# Fitting a minibinder to a mitochondrial import subunit

How can a small protein grip helices that mix oily side chains with charged and polar ones? Nonpolar surfaces benefit from burial, but any polar group buried with them needs a partner to replace its lost water. This is the problem posed by our target, a mitochondrial import inner membrane translocase subunit from Chytriomycetaceae.

Target sequence, possibly a single domain: MEHLSESEKKDVSQFVQEEQQRAAFQQQIHLFTDVCWDKCLVNSKVKSGLDRYDEACISQCVERFVDSTKVIVNVFNQVAKDRNQ

Starting binder, with four helices: SPEEELEEYYVEQLELFIENYEDLDDEIIENLIEFVKEAQKIVMSLTLEEIAKAVKKMIEKLSDEEVEILREFYEMQLEMLEEAREELQ

The predicted pose of the binder on its target:
């Protein structure tokens, strides 16, 4: 470890940063999934497991949260552009 | 609750993000946090079209500096989500 070059130190730092980003994304997705679980499975309490409709509901719900982030970014970009003009 | 945990997650991410800025006024920081909390509540309760309208209205109350900080914050959040989605595919 004591003899790492500058290039090797940079490579290790990039790897750690990328792993931190993946961890943050996984936490975010788990939180979205927990919210969606409550919404989609409230009417499925009598079932012992997930069927295809439950899985589709959860998947669509999570994708909707991702799409909400896109909408927010689009609105900010439009407003920032308008203010600079 | 999962909804409260998600809101806290976004506030924590904002607090980490603004560490990149020097000497932000406490009032600005409070406005940024309030925006992120309210935006998360809107995301959980409204349709995508309604979200766009509500966020646009909320932005009208913000200074140019606050708009730029939040724009960069949400762009970072979107980039992280898109990168991770590509890896999962």
């Amino acid at each position: 470890m004591e003899h790492l070059s500058e290039s090797e130190k940079k490579d290790v730092s990039q790897f750690v940063q990328e792993e931190q980003q993946r961890a943050a994304f996984q936490q975010q997705i788990h939180l979205f999934t927990d919210v969606c679980w409550d919404k989609c499975l409230v009417n499925s309490k009598v079932k012992s497991g997930l069927d295809r409709y439950d899985e589709a509901c959860i998947s669509q719900c999570v994708e909707r949260f991702v799409d909400s982030t896109k909408v927010i970014v689009n609105v900010f970009n439009q407003v920032a552009k308008d203010r600079n003009q | 609750s999962p909804e409260e945990e998600l809101e806290e997650y976004y506030v924590e991410q904002l607090e980490l993000f603004i560490e990149n800025y020097e000497d932000l006024d406490d009032e600005i920081i409070e406005n940024l946090i309030e925006f992120v909390k309210e935006a998360q509540k809107i995301v959980m309760s409204l349709t995508l079209e309604e979200i766009a309208k509500a966020v646009k209205k909320m932005i009208e109350k913000l200074s140019d500096e606050e708009v730029e900080i939040l724009r960069e914050f949400y762009e970072m959040q979107l980039e992280m989500l898109e990168e991770a989605r590509e890896e999962l595919q």

All structures here are models, and the effects on binding are estimates that no experiment has checked. Each variant is built on and compared with the current lead, initially the starting binder.

## 1. Tyr74 to Phe

Does binder helix 4 need the hydroxyl that this swap removes?

Prediction: No appreciable change. Both rings rest against target Ile72 and Phe76, suggesting that nonpolar contact is what counts here.

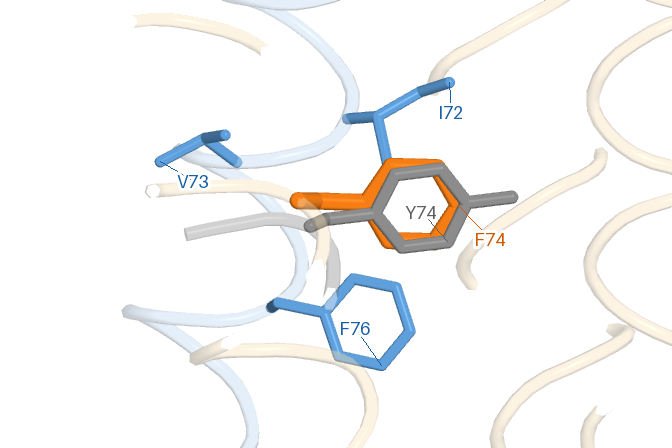
Tyr74 to Phe, with the old side chain gray, the new one orange, and target Ile72, Val73 and Phe76 blue. These views use one predicted model apiece and draw its polar contacts as dashes; some don't hold up in repeat predictions, and the text doesn't count them.

## 2. Val43 to Ile, Ile59 to Leu

What follows from reshaping branched side chains in binder helices 2 and 3?

Prediction: The modelled interface holds steady. Ile43 keeps its contacts with target Arg64, Phe65 and Ser68 and adds Ile72. Leu59 leaves target Val75 but retains Phe76 and Val79. The changes may offset each other.

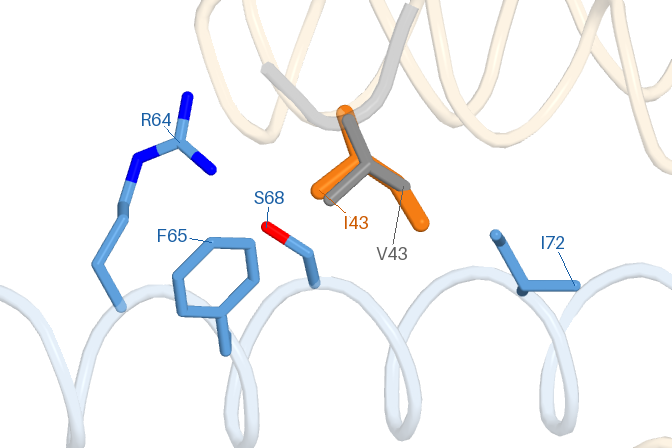
Val43 to Ile beside target Arg64, Phe65, Ser68 and Ile72.

## 3. Pro2 to Leu, Ile51 to Leu

How does the binder fare with these leucines in helices 1 and 3?

Prediction: About as before. Leu2 reaches target Asp38 as well as Asp34 and Val35, and Leu51 settles against target Ser68 and Val71, which isoleucine only grazed. Meanwhile, binder Val43 loses target Phe65.

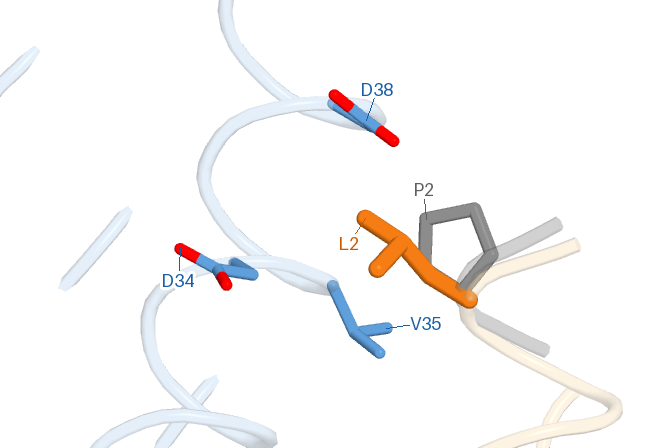
Pro2 to Leu beside target Asp34, Val35 and Asp38.

## 4. Glu75 to Ile, Gln77 to Ser

What if binder helix 4 loses a charge and shortens a polar side chain?

Prediction: Neither gain nor loss. Ile75 makes nonpolar contact with target Val73, while Ser77, like the glutamine before it, scarcely reaches the target.

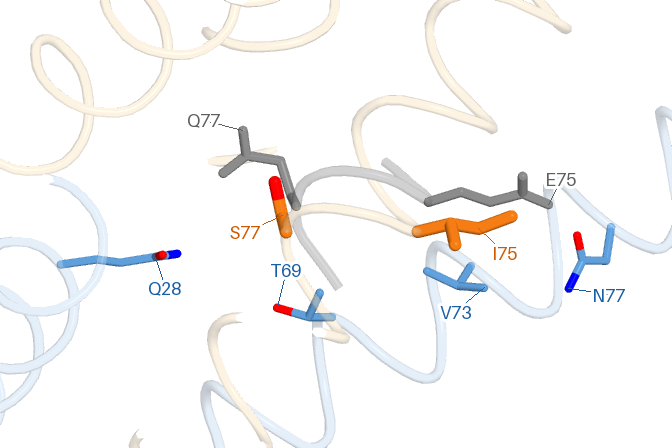
Glu75 to Ile and Gln77 to Ser, with target Gln28, Thr69, Val73 and Asn77.

## 5. Leu88 to Asn

Does a polar swap in the binder's tail matter?

Prediction: It makes little difference, probably because neither residue keeps a stable contact with the target.

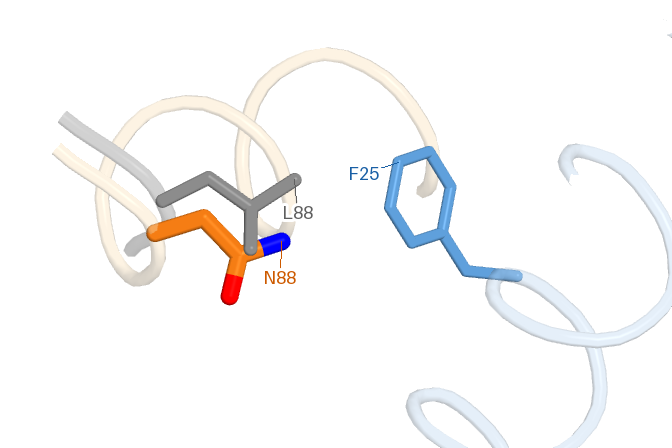
Leu88 to Asn, shown with target Phe25.

## 6. Tyr74 to Leu

Must binder position 74 be aromatic?

Prediction: The modelled interface is essentially unchanged. Leucine covers target Ile72 and Phe76, as tyrosine and phenylalanine do, so a sizeable hydrophobic group seems sufficient. The starting binder is still the current lead.

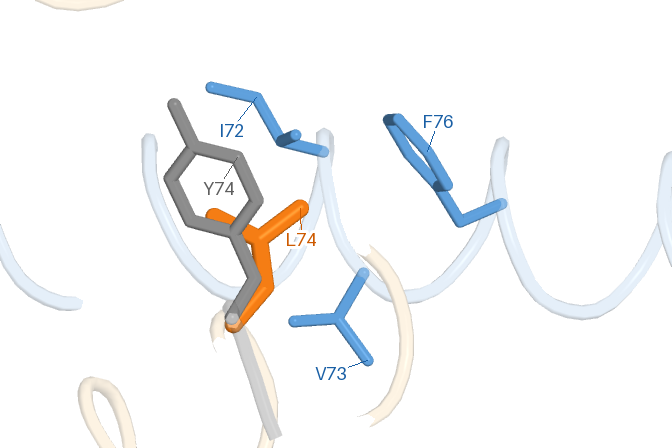
Tyr74 to Leu beside target Ile72, Val73 and Phe76.

## 7. Tyr9 to Asn

What happens when a ring in binder helix 1 becomes a small amide?

Prediction: The modelled interface improves, and this variant becomes the current lead. Asn9 preserves the hydrogen bond to the backbone of target Ala24 and the contacts with Gln28 and Leu31, giving up Gln27. Binder Glu5, Tyr10 and Gln13 now lie against target Leu31, Gln28 and Ala24, respectively. The shorter side chain plausibly supplies the same bond while letting its neighbors approach.

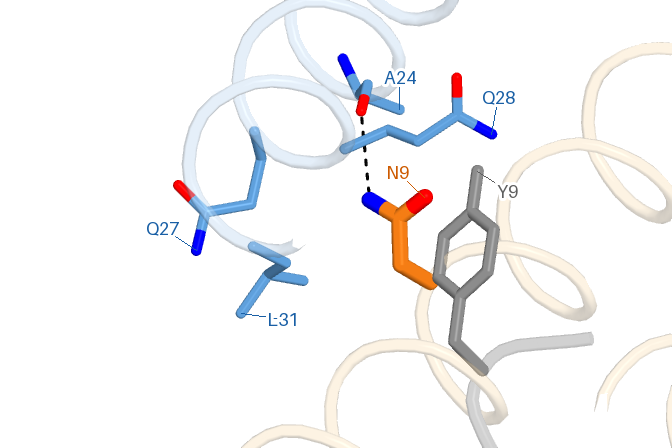
Tyr9 to Asn beside target Ala24, Gln27, Gln28 and Leu31.

## 8. Met44 to Leu, Gln77 to Leu

With Asn9 carried forward, what do these swaps in binder helices 2 and 4 do?

Prediction: No clear shift. Leu44 takes over methionine's contact with target Phe65. In the current lead, binder Gln77 hydrogen-bonds to target Gln28. Leucine cannot, yet the pair is tolerated.

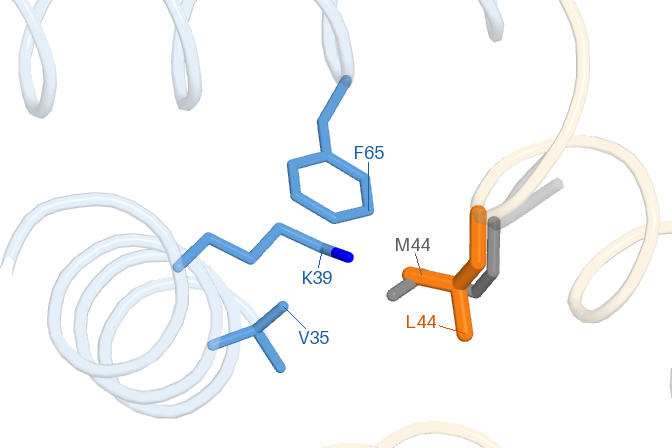
Met44 to Leu beside target Val35, Lys39 and Phe65.

## 9. Glu3 to Lys, Arg71 to Lys

What comes of reversing a charge in binder helix 1 and exchanging bases in helix 4?

Prediction: The variant matches the current lead. Position 3 only brushes target Val35 with either charge. Lys71 retains target Phe76 and Asn77 and adds Ala80, so arginine's guanidinium appears dispensable.

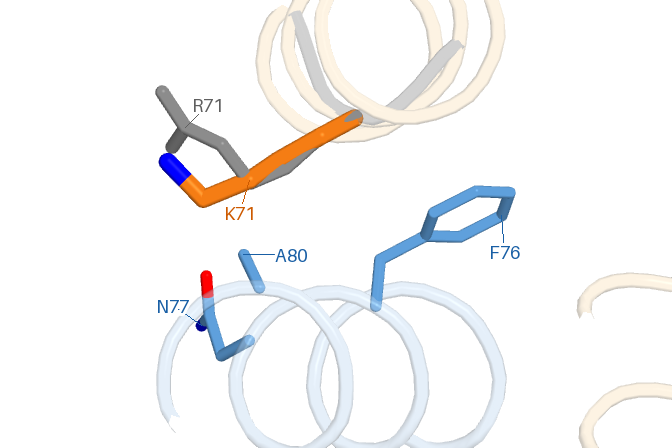
Arg71 to Lys beside target Phe76, Asn77 and Ala80.

## 10. Val55 to Tyr, Met80 to Trp

How do large rings fare in binder helices 3 and 4?

Prediction: The modelled interface stays level. Tyr55 extends from target Val75 to Val71 and Ile72, and Trp80 from target Phe25 to Gln21 and Arg22, while binder Leu48 loses target Val71. Broader contact need not bring a predicted gain.

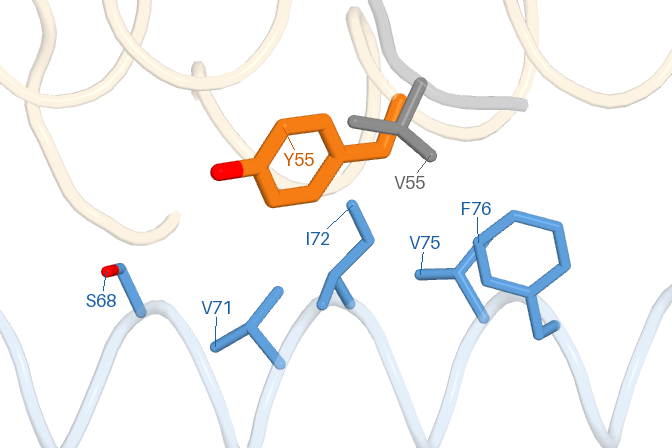
Val55 to Tyr among target Ser68, Val71, Ile72, Val75 and Phe76.

## 11. Met80 to Glu

And what about an acid at binder position 80?

Prediction: Again, little changes. Glutamate lies against target Phe25 as methionine does, perhaps using its methylene groups while its charge stays in water.

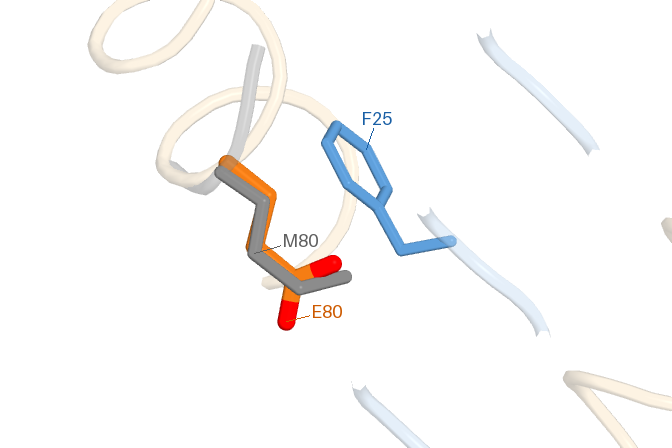
Met80 to Glu beside target Phe25.

## 12. Tyr10 to Phe

Does this hydroxyl in binder helix 1 matter?

Prediction: There is no net effect. Phe10 loses the hydrogen bond to target Gln28, though it still touches that residue, and moves from target Phe32 to Phe65. Binder Val43 and Met44 lose that ring, so contacts seem merely redistributed.

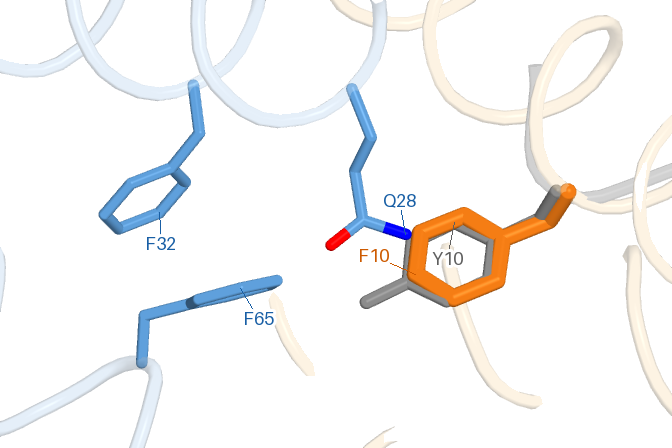
Tyr10 to Phe beside target Gln28, Phe32 and Phe65.

## 13. Ala52 to Glu, Leu78 to Phe

What do an acid in binder helix 3 and a ring in helix 4 contribute?

Prediction: Together, no evident gain or loss. Glu52 meets target Val75, while Phe78 keeps target Thr69 and Lys70 but leaves Val73. Binder Glu75 gains a hydrogen bond to target Asn77, and binder Arg85 no longer sits near the like-charged target Lys70.

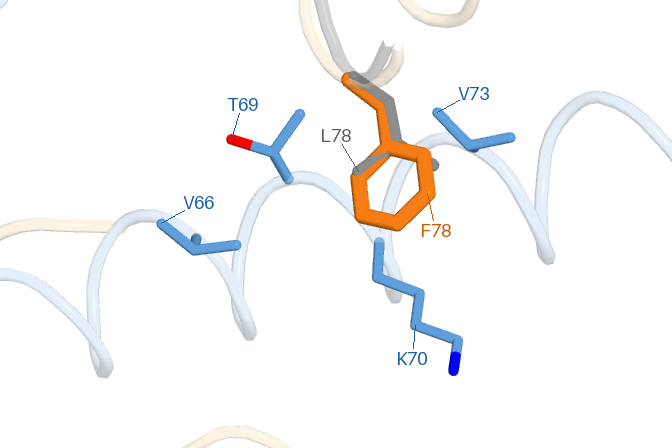
Leu78 to Phe beside target Val66, Thr69, Lys70 and Val73.

## 14. Gln77 to Tyr

How does binder position 77 respond to an aromatic side chain?

Prediction: The modelled interface deteriorates, and the swap is dropped. Tyr77 keeps the hydrogen bond to target Gln28 and presses against Phe25, Gln28 and Thr69. Binder Tyr10 loses its own bond to target Gln28 and its contact with Phe32, but the variant with Phe10 tolerates both losses. Crowding is a plausible cause, since the smaller serine and leucine are accepted at 77 in paired swaps.

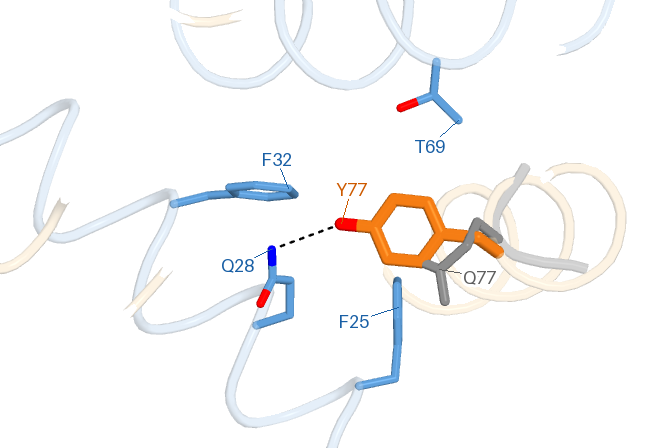
Gln77 to Tyr among target Phe25, Gln28, Phe32 and Thr69.

## 15. Glu3 to Asp, Leu70 to Asp

What is the effect of these aspartates in binder helices 1 and 4?

Prediction: A large loss, and both swaps are discarded. The binder cannot be placed reliably, so its new contacts are unknown. Glu3 is peripheral, whereas Leu70 rests on target Phe76. A charge in that nonpolar patch is the likelier cause, although neither swap is tested alone.

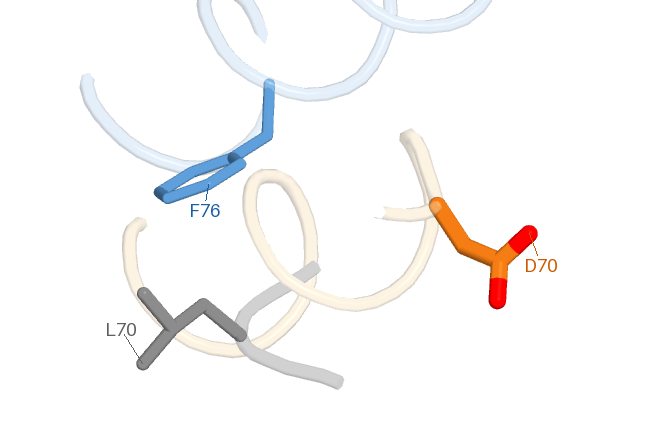
Leu70 to Asp beside target Phe76, with the variant overlaid on the earlier design's pose.

## 16. Glu3 to Pro, Leu78 to Tyr

What about proline near the start of binder helix 1, paired with tyrosine in helix 4?

Prediction: A gain, making this variant the current lead. Pro3 nestles against target Val35, which glutamate only skimmed, and proline often suits a helix's first turn. Tyr78 keeps target Thr69 and Lys70 but releases Val73. Binder Glu75 bonds to target Asn77, and binder Arg85 is clear of target Lys70. Those shifts also accompany Phe78 without benefit, so they cannot alone explain the result. Proline, the tyrosine hydroxyl or both may contribute.

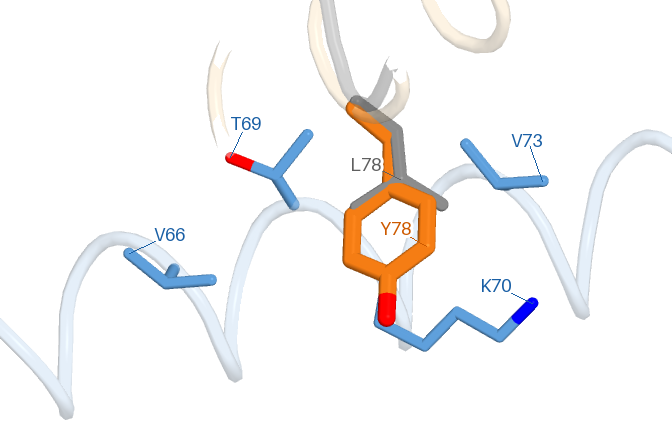
Leu78 to Tyr beside target Val66, Thr69, Lys70 and Val73.

## What this target asks of a binder

The best design carries Pro3, Asn9 and Tyr78. It shows a large predicted gain over the start, with a confidently modelled interface.

Final binder: SPPEELEENYVEQLELFIENYEDLDDEIIENLIEFVKEAQKIVMSLTLEEIAKAVKKMIEKLSDEEVEILREFYEMQYEMLEEAREELQ

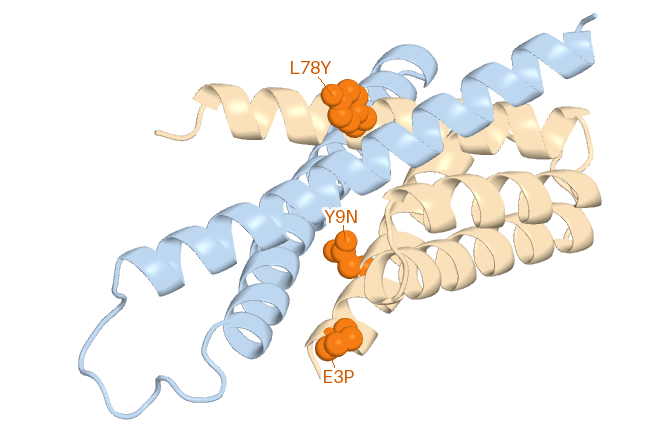
The final complex, with the target pale blue, the binder pale orange and side chains that differ from the start as orange spheres.

The predictions favor nonpolar cover for target Ile72, Val75, Phe76 and Val79, supplied by binder positions 35, 55, 59, 67, 70 and 74. Hydrophobic binder residues 6, 43 and 44 likewise cover the patch around target Leu31, Phe32 and Phe65.

Near target Ala24 and Gln28, the models prefer a compact hydrogen-bonding side chain at binder position 9. They also favor Pro3 and Tyr78 as a pair. Salt bridges from binder Asp64 to target Arg83 and binder Arg85 to target Glu63 persist, though their value is untested.

The predictions argue against a bulky ring at binder position 77 and, with the cause less certain, against a charge at 70. Adding contacts does not by itself deliver a predicted gain.